# Side-chain edits in a minibinder for a Knr4/Smi1-like protein

The target is a bacterial Knr4/Smi1-like domain-containing protein. Its site spans strands, helices and loops, and mixes hydrophobic side chains with polar and acidic ones.

Target sequence: MQSIEIIAKLLNGIWVSPIFEKIIFMKIDVNEYPELKSKIPDNMILIQEIFPKDELEHIFSNFKPYLEGRNICPFLGTLGEAVICIGFDQKNKGKIFYFDLDFGCFQLGNDNLTEFLSKLIE

The binder is a 94-residue minibinder that meets the site with its second and third helices.

Starting sequence: SIEFKEALKDQKSFQKRLADLKKKVDKAVNEGVSLEEAKEILKEISEGYRGIKRKHQDLLLGPEGNKLAPIVRSLAKIAEVLILKILPVIRAQQ

Modelled complex:
Amino acid sequence: MQSIEIIAKLLNGIWVSPIFEKIIFMKIDVNEYPELKSKIPDNMILIQEIFPKDELEHIFSNFKPYLEGRNICPFLGTLGEAVICIGFDQKNKGKIFYFDLDFGCFQLGNDNLTEFLSKLIE
Amino acid sequence: SIEFKEALKDQKSFQKRLADLKKKVDKAVNEGVSLEEAKEILKEISEGYRGIKRKHQDLLLGPEGNKLAPIVRSLAKIAEVLILKILPVIRAQQ
Repeated sequence: MQSIEIIAKLLNGIWVSPIFEKIIFMKIDVNEYPELKSKIPDNMILIQEIFPKDELEHIFSNFKPYLEGRNICPFLGTLGEAVICIGFDQKNKGKIFYFDLDFGCFQLGNDNLTEFLSKLIE
Repeated sequence: SIEFKEALKDQKSFQKRLADLKKKVDKAVNEGVSLEEAKEILKEISEGYRGIKRKHQDLLLGPEGNKLAPIVRSLAKIAEVLILKILPVIRAQQ
């Protein structure tokens, strides 16, 4: 699928070993993103996993009914049900999104993958 | 459904495992453990939770998912507390 190829290119750097290990159990500071601050109860979101490259298509298909029209793909799992997604359409390519079935979907500022990762805290 | 009952069974089993892991985390925080032991505790919490969530992901995202969501949130909260307690133990020894 062409969308999966685009997504894989956008995420290729995150699957390379040293960054992979460092990101797991880092936290997203909700205060960095006003669009989340008043919408969810947590001040920090703990990253639990980076979805493996060989599982990406399956994970995308599971979430796709809830993400139709948004053109985003989950790439990080958090504790709980929230996932972090990356845009793959021309309008949102490389932008980072929070998605939760209960709380909704929010773009994380104008961050690309590099900017998002640089704001993670221990 | 059979898938729903299996998911409930797996979640109850992990809840009991988290209670045992809480005792290990409390011991590690209060008395100390080896770095290897602390890393194994972290792995059991995180991969145990991840495994259940991934095994039942289709069900959680489907029409029966709202019946499982409160339990998943509860398990996630317990796992988060334990992870945040054990991480400093690991980092202090590195």

All structures and outcomes here are computed, so every effect on binding is a prediction, not a measurement. Each variant is made from and compared with the baseline, the best design so far. Edits always refer to binder residues.

## 1. S46D

Q: Does S46D increase, decrease or preserve predicted binding?

A: It roughly preserves it, so the baseline stays. On helix 2, aspartate keeps serine's contact with target F25 and the hydrogen bond from its own backbone to target Q48. It adds a side-chain bond to Q48, without clear benefit.

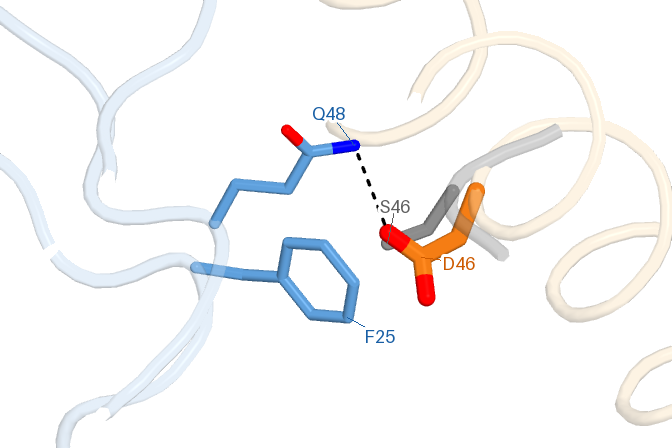
S46D beside target F25 and Q48, with the old side chain gray, the new one orange and target residues blue. Throughout, dashed lines are the polar contacts of just the one model drawn; the text counts only contacts that most of the models share.

## 2. L87E

Q: How would you characterise the predicted outcome of L87E?

A: Binding is predicted to be impaired, and leucine stays. Binder L87, on helix 3, rests against target F25. The variant has no reliably modelled pose, so its contacts are unknown, but a charged group plausibly suits that aromatic surface poorly.

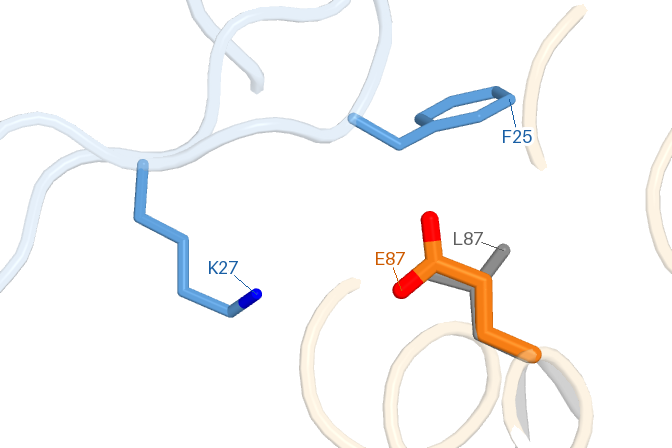
L87E with target F25 and K27.

## 3. S46N

Q: Does S46N leave the target bound more firmly than the baseline does?

A: Yes, far more firmly in the prediction, and it becomes the baseline. Serine bonds to target Q48 through the binder backbone. Asparagine instead lies against Q48 and hydrogen-bonds to both its backbone and side chain, while still touching target F25. An amide can both donate and accept hydrogen bonds, which may explain why it helps where the similarly sized aspartate does not.

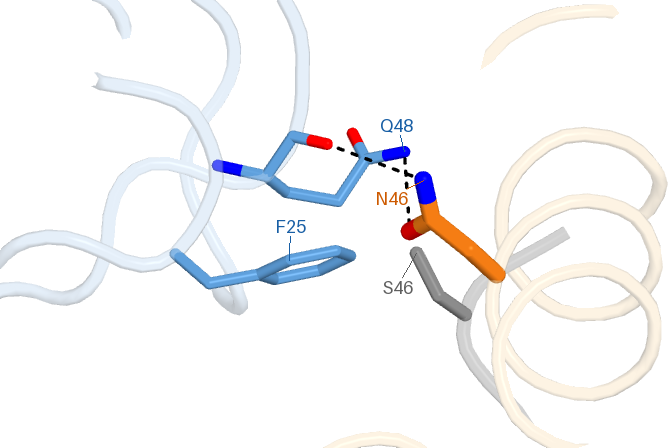
S46N with target F25 and Q48.

## 4. R50K

Q: True or false: relative to the baseline, R50K would favor binding.

A: True, as modelled, and the edit is carried forward. Arginine and lysine both lean on target E49 from helix 2, and both are positive. Elsewhere, binder R73 loses its salt bridge to target D102. These contacts do not explain the gain.

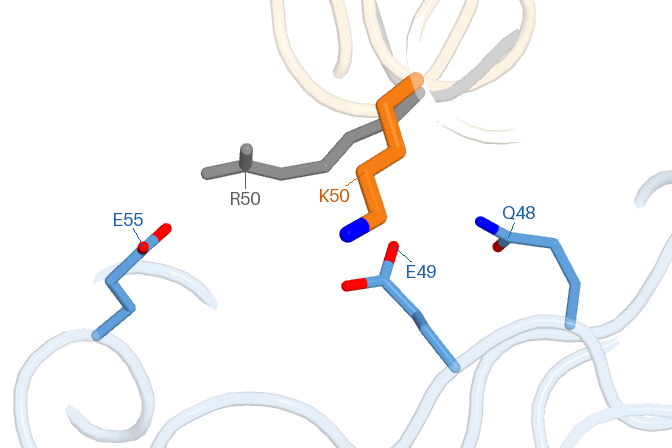
R50K with target Q48, E49 and E55.

## 5. A69R

Q: Is the A69R variant a better binder than the baseline?

A: No, they are predicted to be on par, and the baseline stands. On helix 3, alanine only grazes target E81, whereas arginine lies against target E81 and L101 and forms a salt bridge with D102. Binder L61 loses contact with target L101, which may offset the additions.

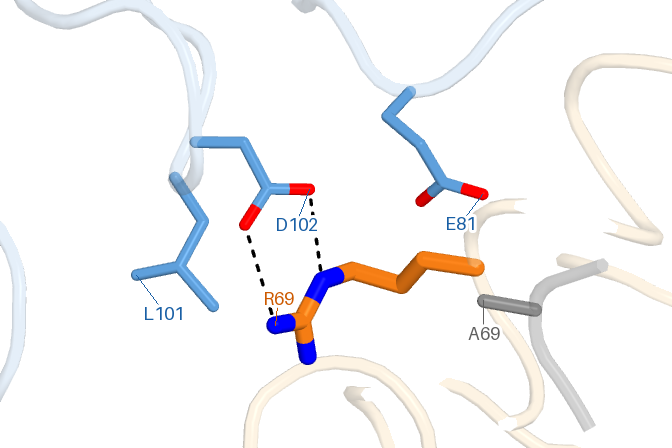
A69R with target E81, L101 and D102.

## 6. L87W

Q: Is predicted binding increased, decreased or unchanged by L87W?

A: It is greatly decreased, so leucine stays. Tryptophan still touches target F25, and the contacts alone do not explain the drop. Together with L87E, the result suggests that this position suits a nonpolar side chain of moderate size.

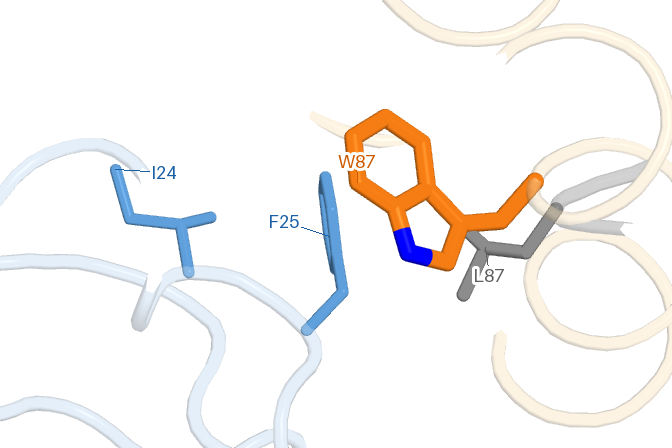
L87W with target I24 and F25.

## 7. E80Q

Q: What is the binding outcome of E80Q?

A: Predicted binding is essentially unchanged, and the edit is left out. Glutamate on helix 3 rests against target L79, while glutamine only brushes target M44, L46 and L79. The negative charge appears dispensable here.

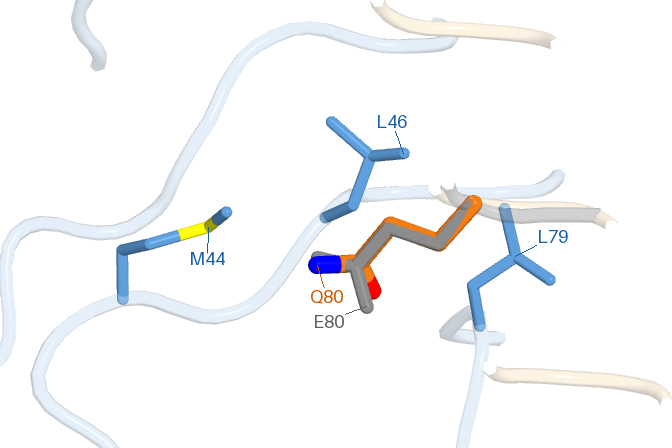
E80Q with target M44, L46 and L79.

## 8. A69Y

Q: Is the target held more firmly with A69Y?

A: No, less firmly in the model, so the baseline stands. Tyrosine makes fuller contact with target E81 than alanine does. Binder R73 stops resting against E81 and regains its salt bridge to target D102. The ring may compete with R73 for space.

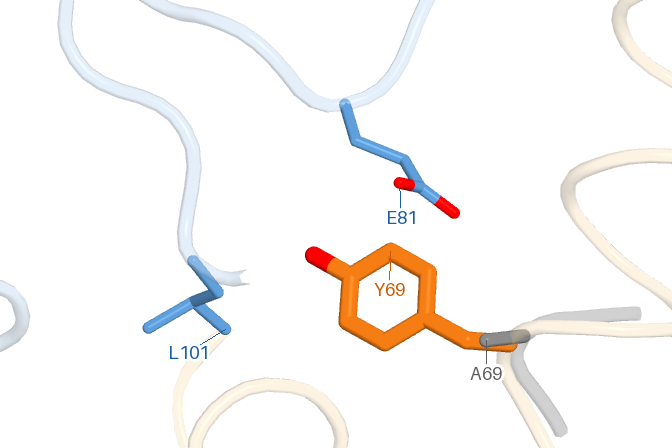
A69Y with target E81 and L101.

## 9. K50Y, D58E, R73Y

Q: True or false: K50Y, D58E and R73Y together would favor binding.

A: False; they are predicted to disfavor it strongly, and none is kept. Binder Y50 retains lysine's contact with target E49 and adds hydrogen bonds to target Q48 and the T78 backbone. Position 58, on helix 2, still only skims target N62.

On helix 3, Y73 loses arginine's salt bridge to target E81 and finds no steady partner. Binder Y49 also loses its bond to the target G80 backbone. Removing positive charges beside an acidic surface may be costly, but no single edit can be blamed.

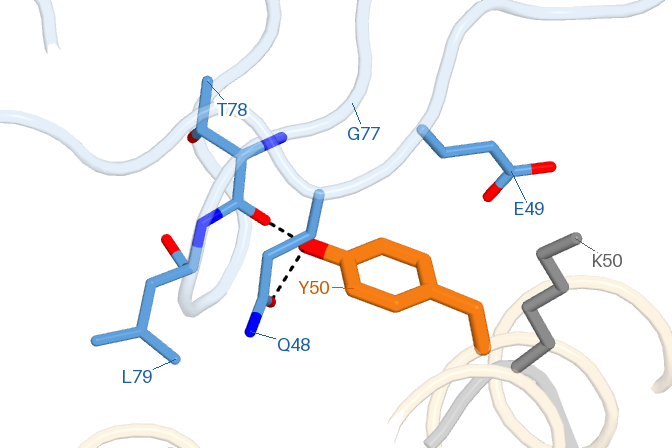
K50Y with target Q48, E49, G77, T78 and L79.

## 10. R73K

Q: Does R73K make a better binder than the baseline?

A: No, the prediction puts them level, and arginine stays. Lysine preserves both the packing and the salt bridge with target E81, so either positive side chain seems to serve.

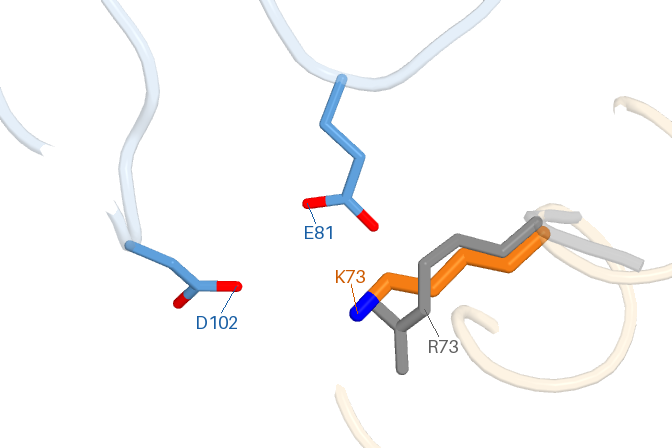
R73K with target E81 and D102.

## 11. Y49L, D58K, A69R

Q: Do Y49L, D58K and A69R together increase, decrease or preserve predicted binding?

A: They increase it, and all three enter the baseline. On helix 2, L49 keeps tyrosine's contact with target L79 but gives up those with target Q48 and the G80 backbone. Binder N46, K50 and K53 each gain an interaction with Q48, perhaps because leucine leaves more room.

Binder K58, like aspartate, hardly reaches target N62, while R69 extends to target E81 and L101 and pairs with the charge of D102. A69R alone makes little difference, so the gain presumably involves the other edits or the combination.

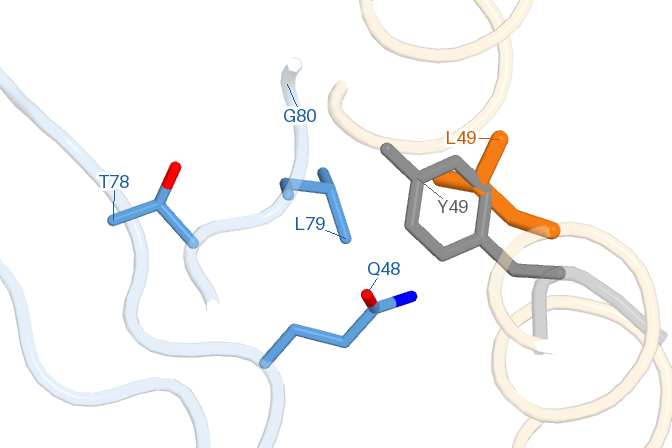
Y49L with target Q48, T78, L79 and G80.

## 12. Q57E

Q: How would you characterise binding after Q57E?

A: It is computed to be about the same, so glutamine stays. From helix 2, either side chain hydrogen-bonds to target N62 and lies against N62 and F63, consistent with their similar shapes.

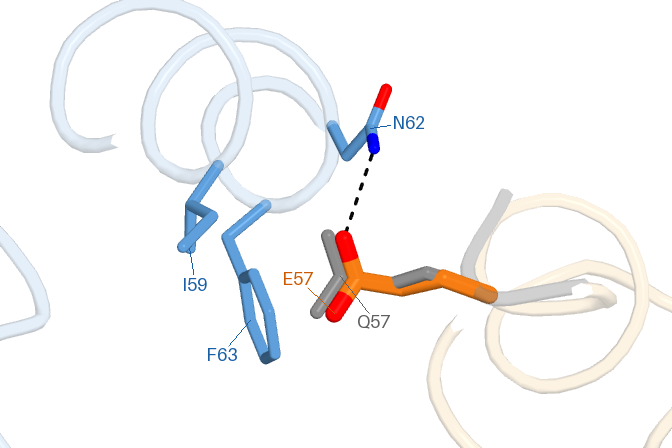
Q57E with target I59, N62 and F63.

## 13. L42M, K53R, K58D

Q: Do L42M, K53R and K58D leave the target bound more firmly?

A: No, it is predicted to be bound less firmly, and these helix 2 edits are dropped. M42 keeps leucine's contact with target F25, and position 58 remains marginal. Binder K53 hydrogen-bonds to target Q48 and the backbone of T78, L79 and G80. Arginine loses the T78 bond and gains a salt bridge to target E81, while binder R69 and R73 lose packing with target E81 and F103, respectively. Lysine's compact tip may fit this backbone better, though its effect is not isolated.

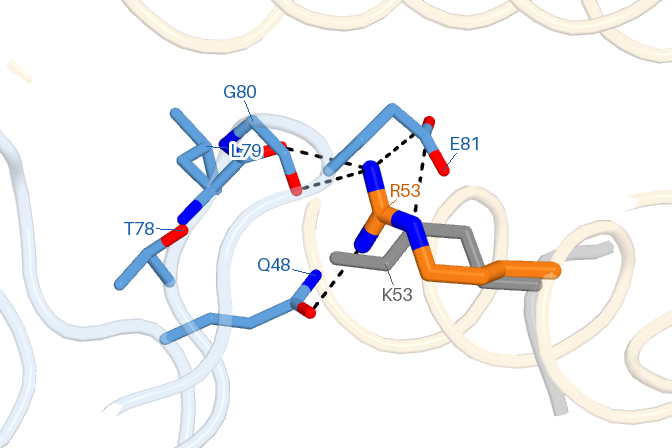
K53R with target Q48, T78, L79, G80 and E81.

## 14. N46E, L61S, I83V

Q: True or false: combining N46E, L61S and I83V would favor binding.

A: False; predicted binding falls sharply, and the baseline stands. Binder E46 lacks asparagine's side-chain bonds to target Q48. On helix 2, S61 bonds to the target N62 backbone but loses leucine's packing against N62, F63 and Y66. On helix 3, V83 still touches target F25 but trades target L79 for L46. Losing the amide bonds and uncovering the aromatic patch are both plausible causes.

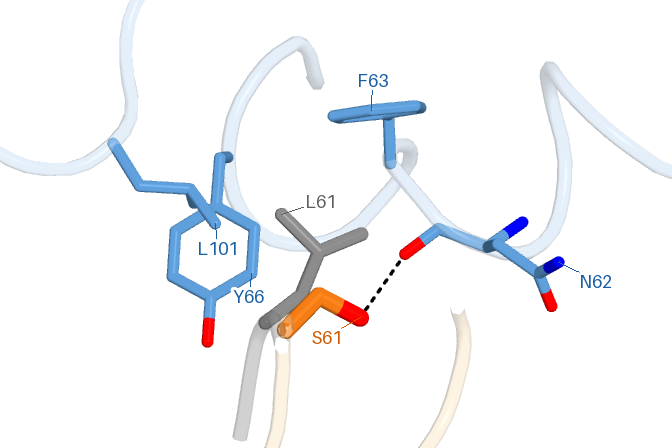
L61S with target N62, F63, Y66 and L101.

## 15. L49R, K53H, R91S

Q: Is the variant with L49R, K53H and R91S a better binder than the baseline?

A: No, it is expected to be poorer and is set aside. Binder R49 keeps contact with target L79 and adds hydrogen bonds to target Q48 and the L79 and G80 backbone. However, H53 loses lysine's hydrogen bonds, and S91, on helix 3, loses the salt bridge to target E122. The losses may outweigh the additions.

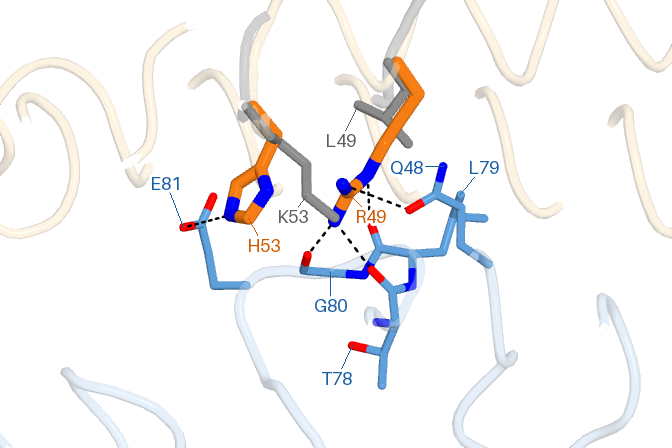
L49R and K53H with target Q48, T78, L79, G80 and E81.

## 16. Q57I

Q: Does Q57I raise, lower or maintain predicted binding?

A: It roughly maintains it, and glutamine stays. Isoleucine loses the hydrogen bond to target N62 but still lies against N62 and F63, suggesting that the bond is not essential.

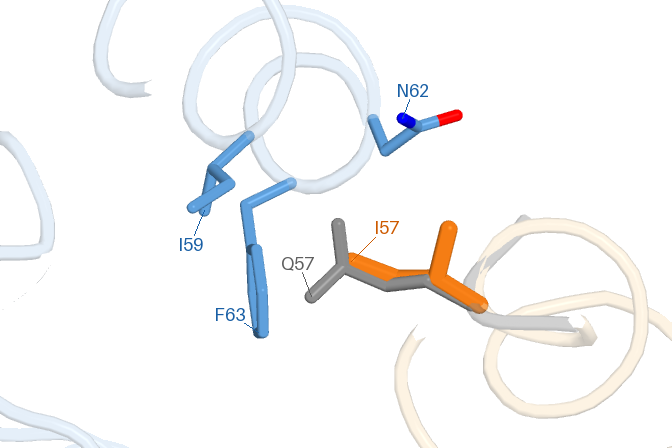
Q57I with target I59, N62 and F63.

## 17. K58G

Q: What is the binding outcome of K58G?

A: Modelled binding is about the same, and lysine stays. Both residues make only glancing contact with target N62. Binder R69 loses some packing with target D102, without evident cost.

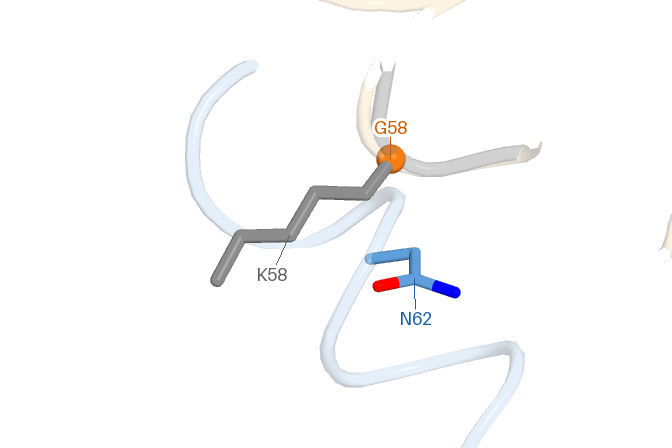
K58G with target N62.

## 18. K22R

Q: Does K22R give a firmer hold on the target?

A: No, the predicted hold is about as firm, and the baseline stands. This position is on helix 1, where neither side chain makes lasting contact with the target.

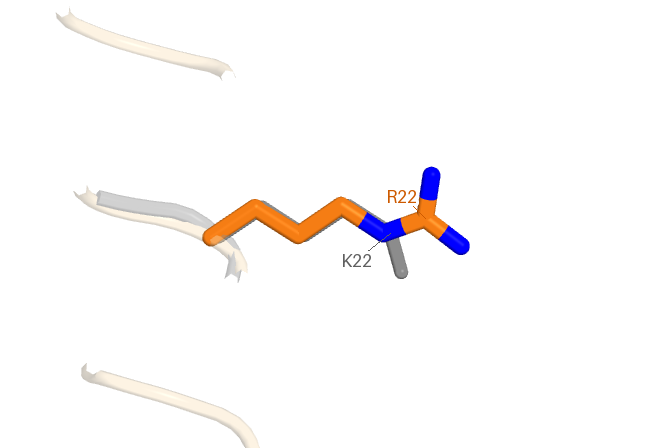
K22R, with no target residue close enough to be drawn.

## What the predictions favor

The best design carries S46N, Y49L, R50K, D58K and A69R. It is predicted to bind far better than the start, and its interface is modelled with confidence.

Final sequence: SIEFKEALKDQKSFQKRLADLKKKVDKAVNEGVSLEEAKEILKEINEGLKGIKRKHQKLLLGPEGNKLRPIVRSLAKIAEVLILKILPVIRAQQ

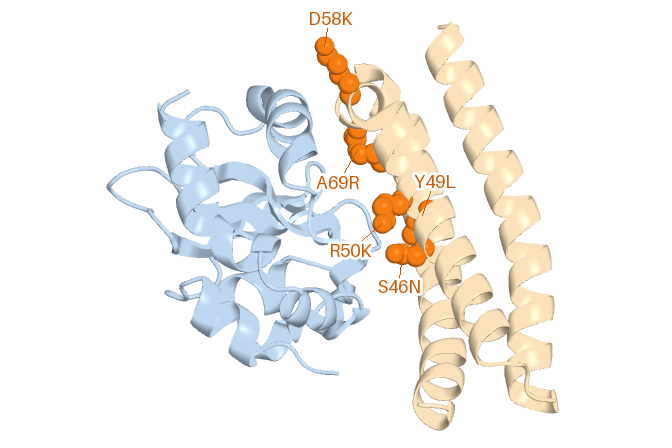
The final complex, with the target pale blue, the binder pale orange and side chains that differ from the start as orange spheres.

The predictions most clearly favor asparagine at binder position 46, bonding to both the backbone and side chain of target Q48. They also prefer lysine to arginine at 50, beside target E49. Lysine at 53 appears suited to the target backbone from T78 to G80, although that evidence comes from combined edits.

The favored design covers target F25 with binder L42, I83 and L87, target L79 with binder L49 and I83, and target F63 and Y66 with binder L61. Around these nonpolar contacts, positive side chains meet the target's acids: binder R54 pairs with target E49 and E55, R69 and R73 with D102, and R91 with E122.

Binder positions 22, 57, 58 and 80 tolerate the single edits tried, and 73 accepts lysine. The predictions disfavor glutamate or tryptophan at 87 and tyrosine at 69. They also disfavor combinations that remove the amide at 46 and leucine at 61, replace lysine at 53, or strip positive charges facing the target's acidic residues.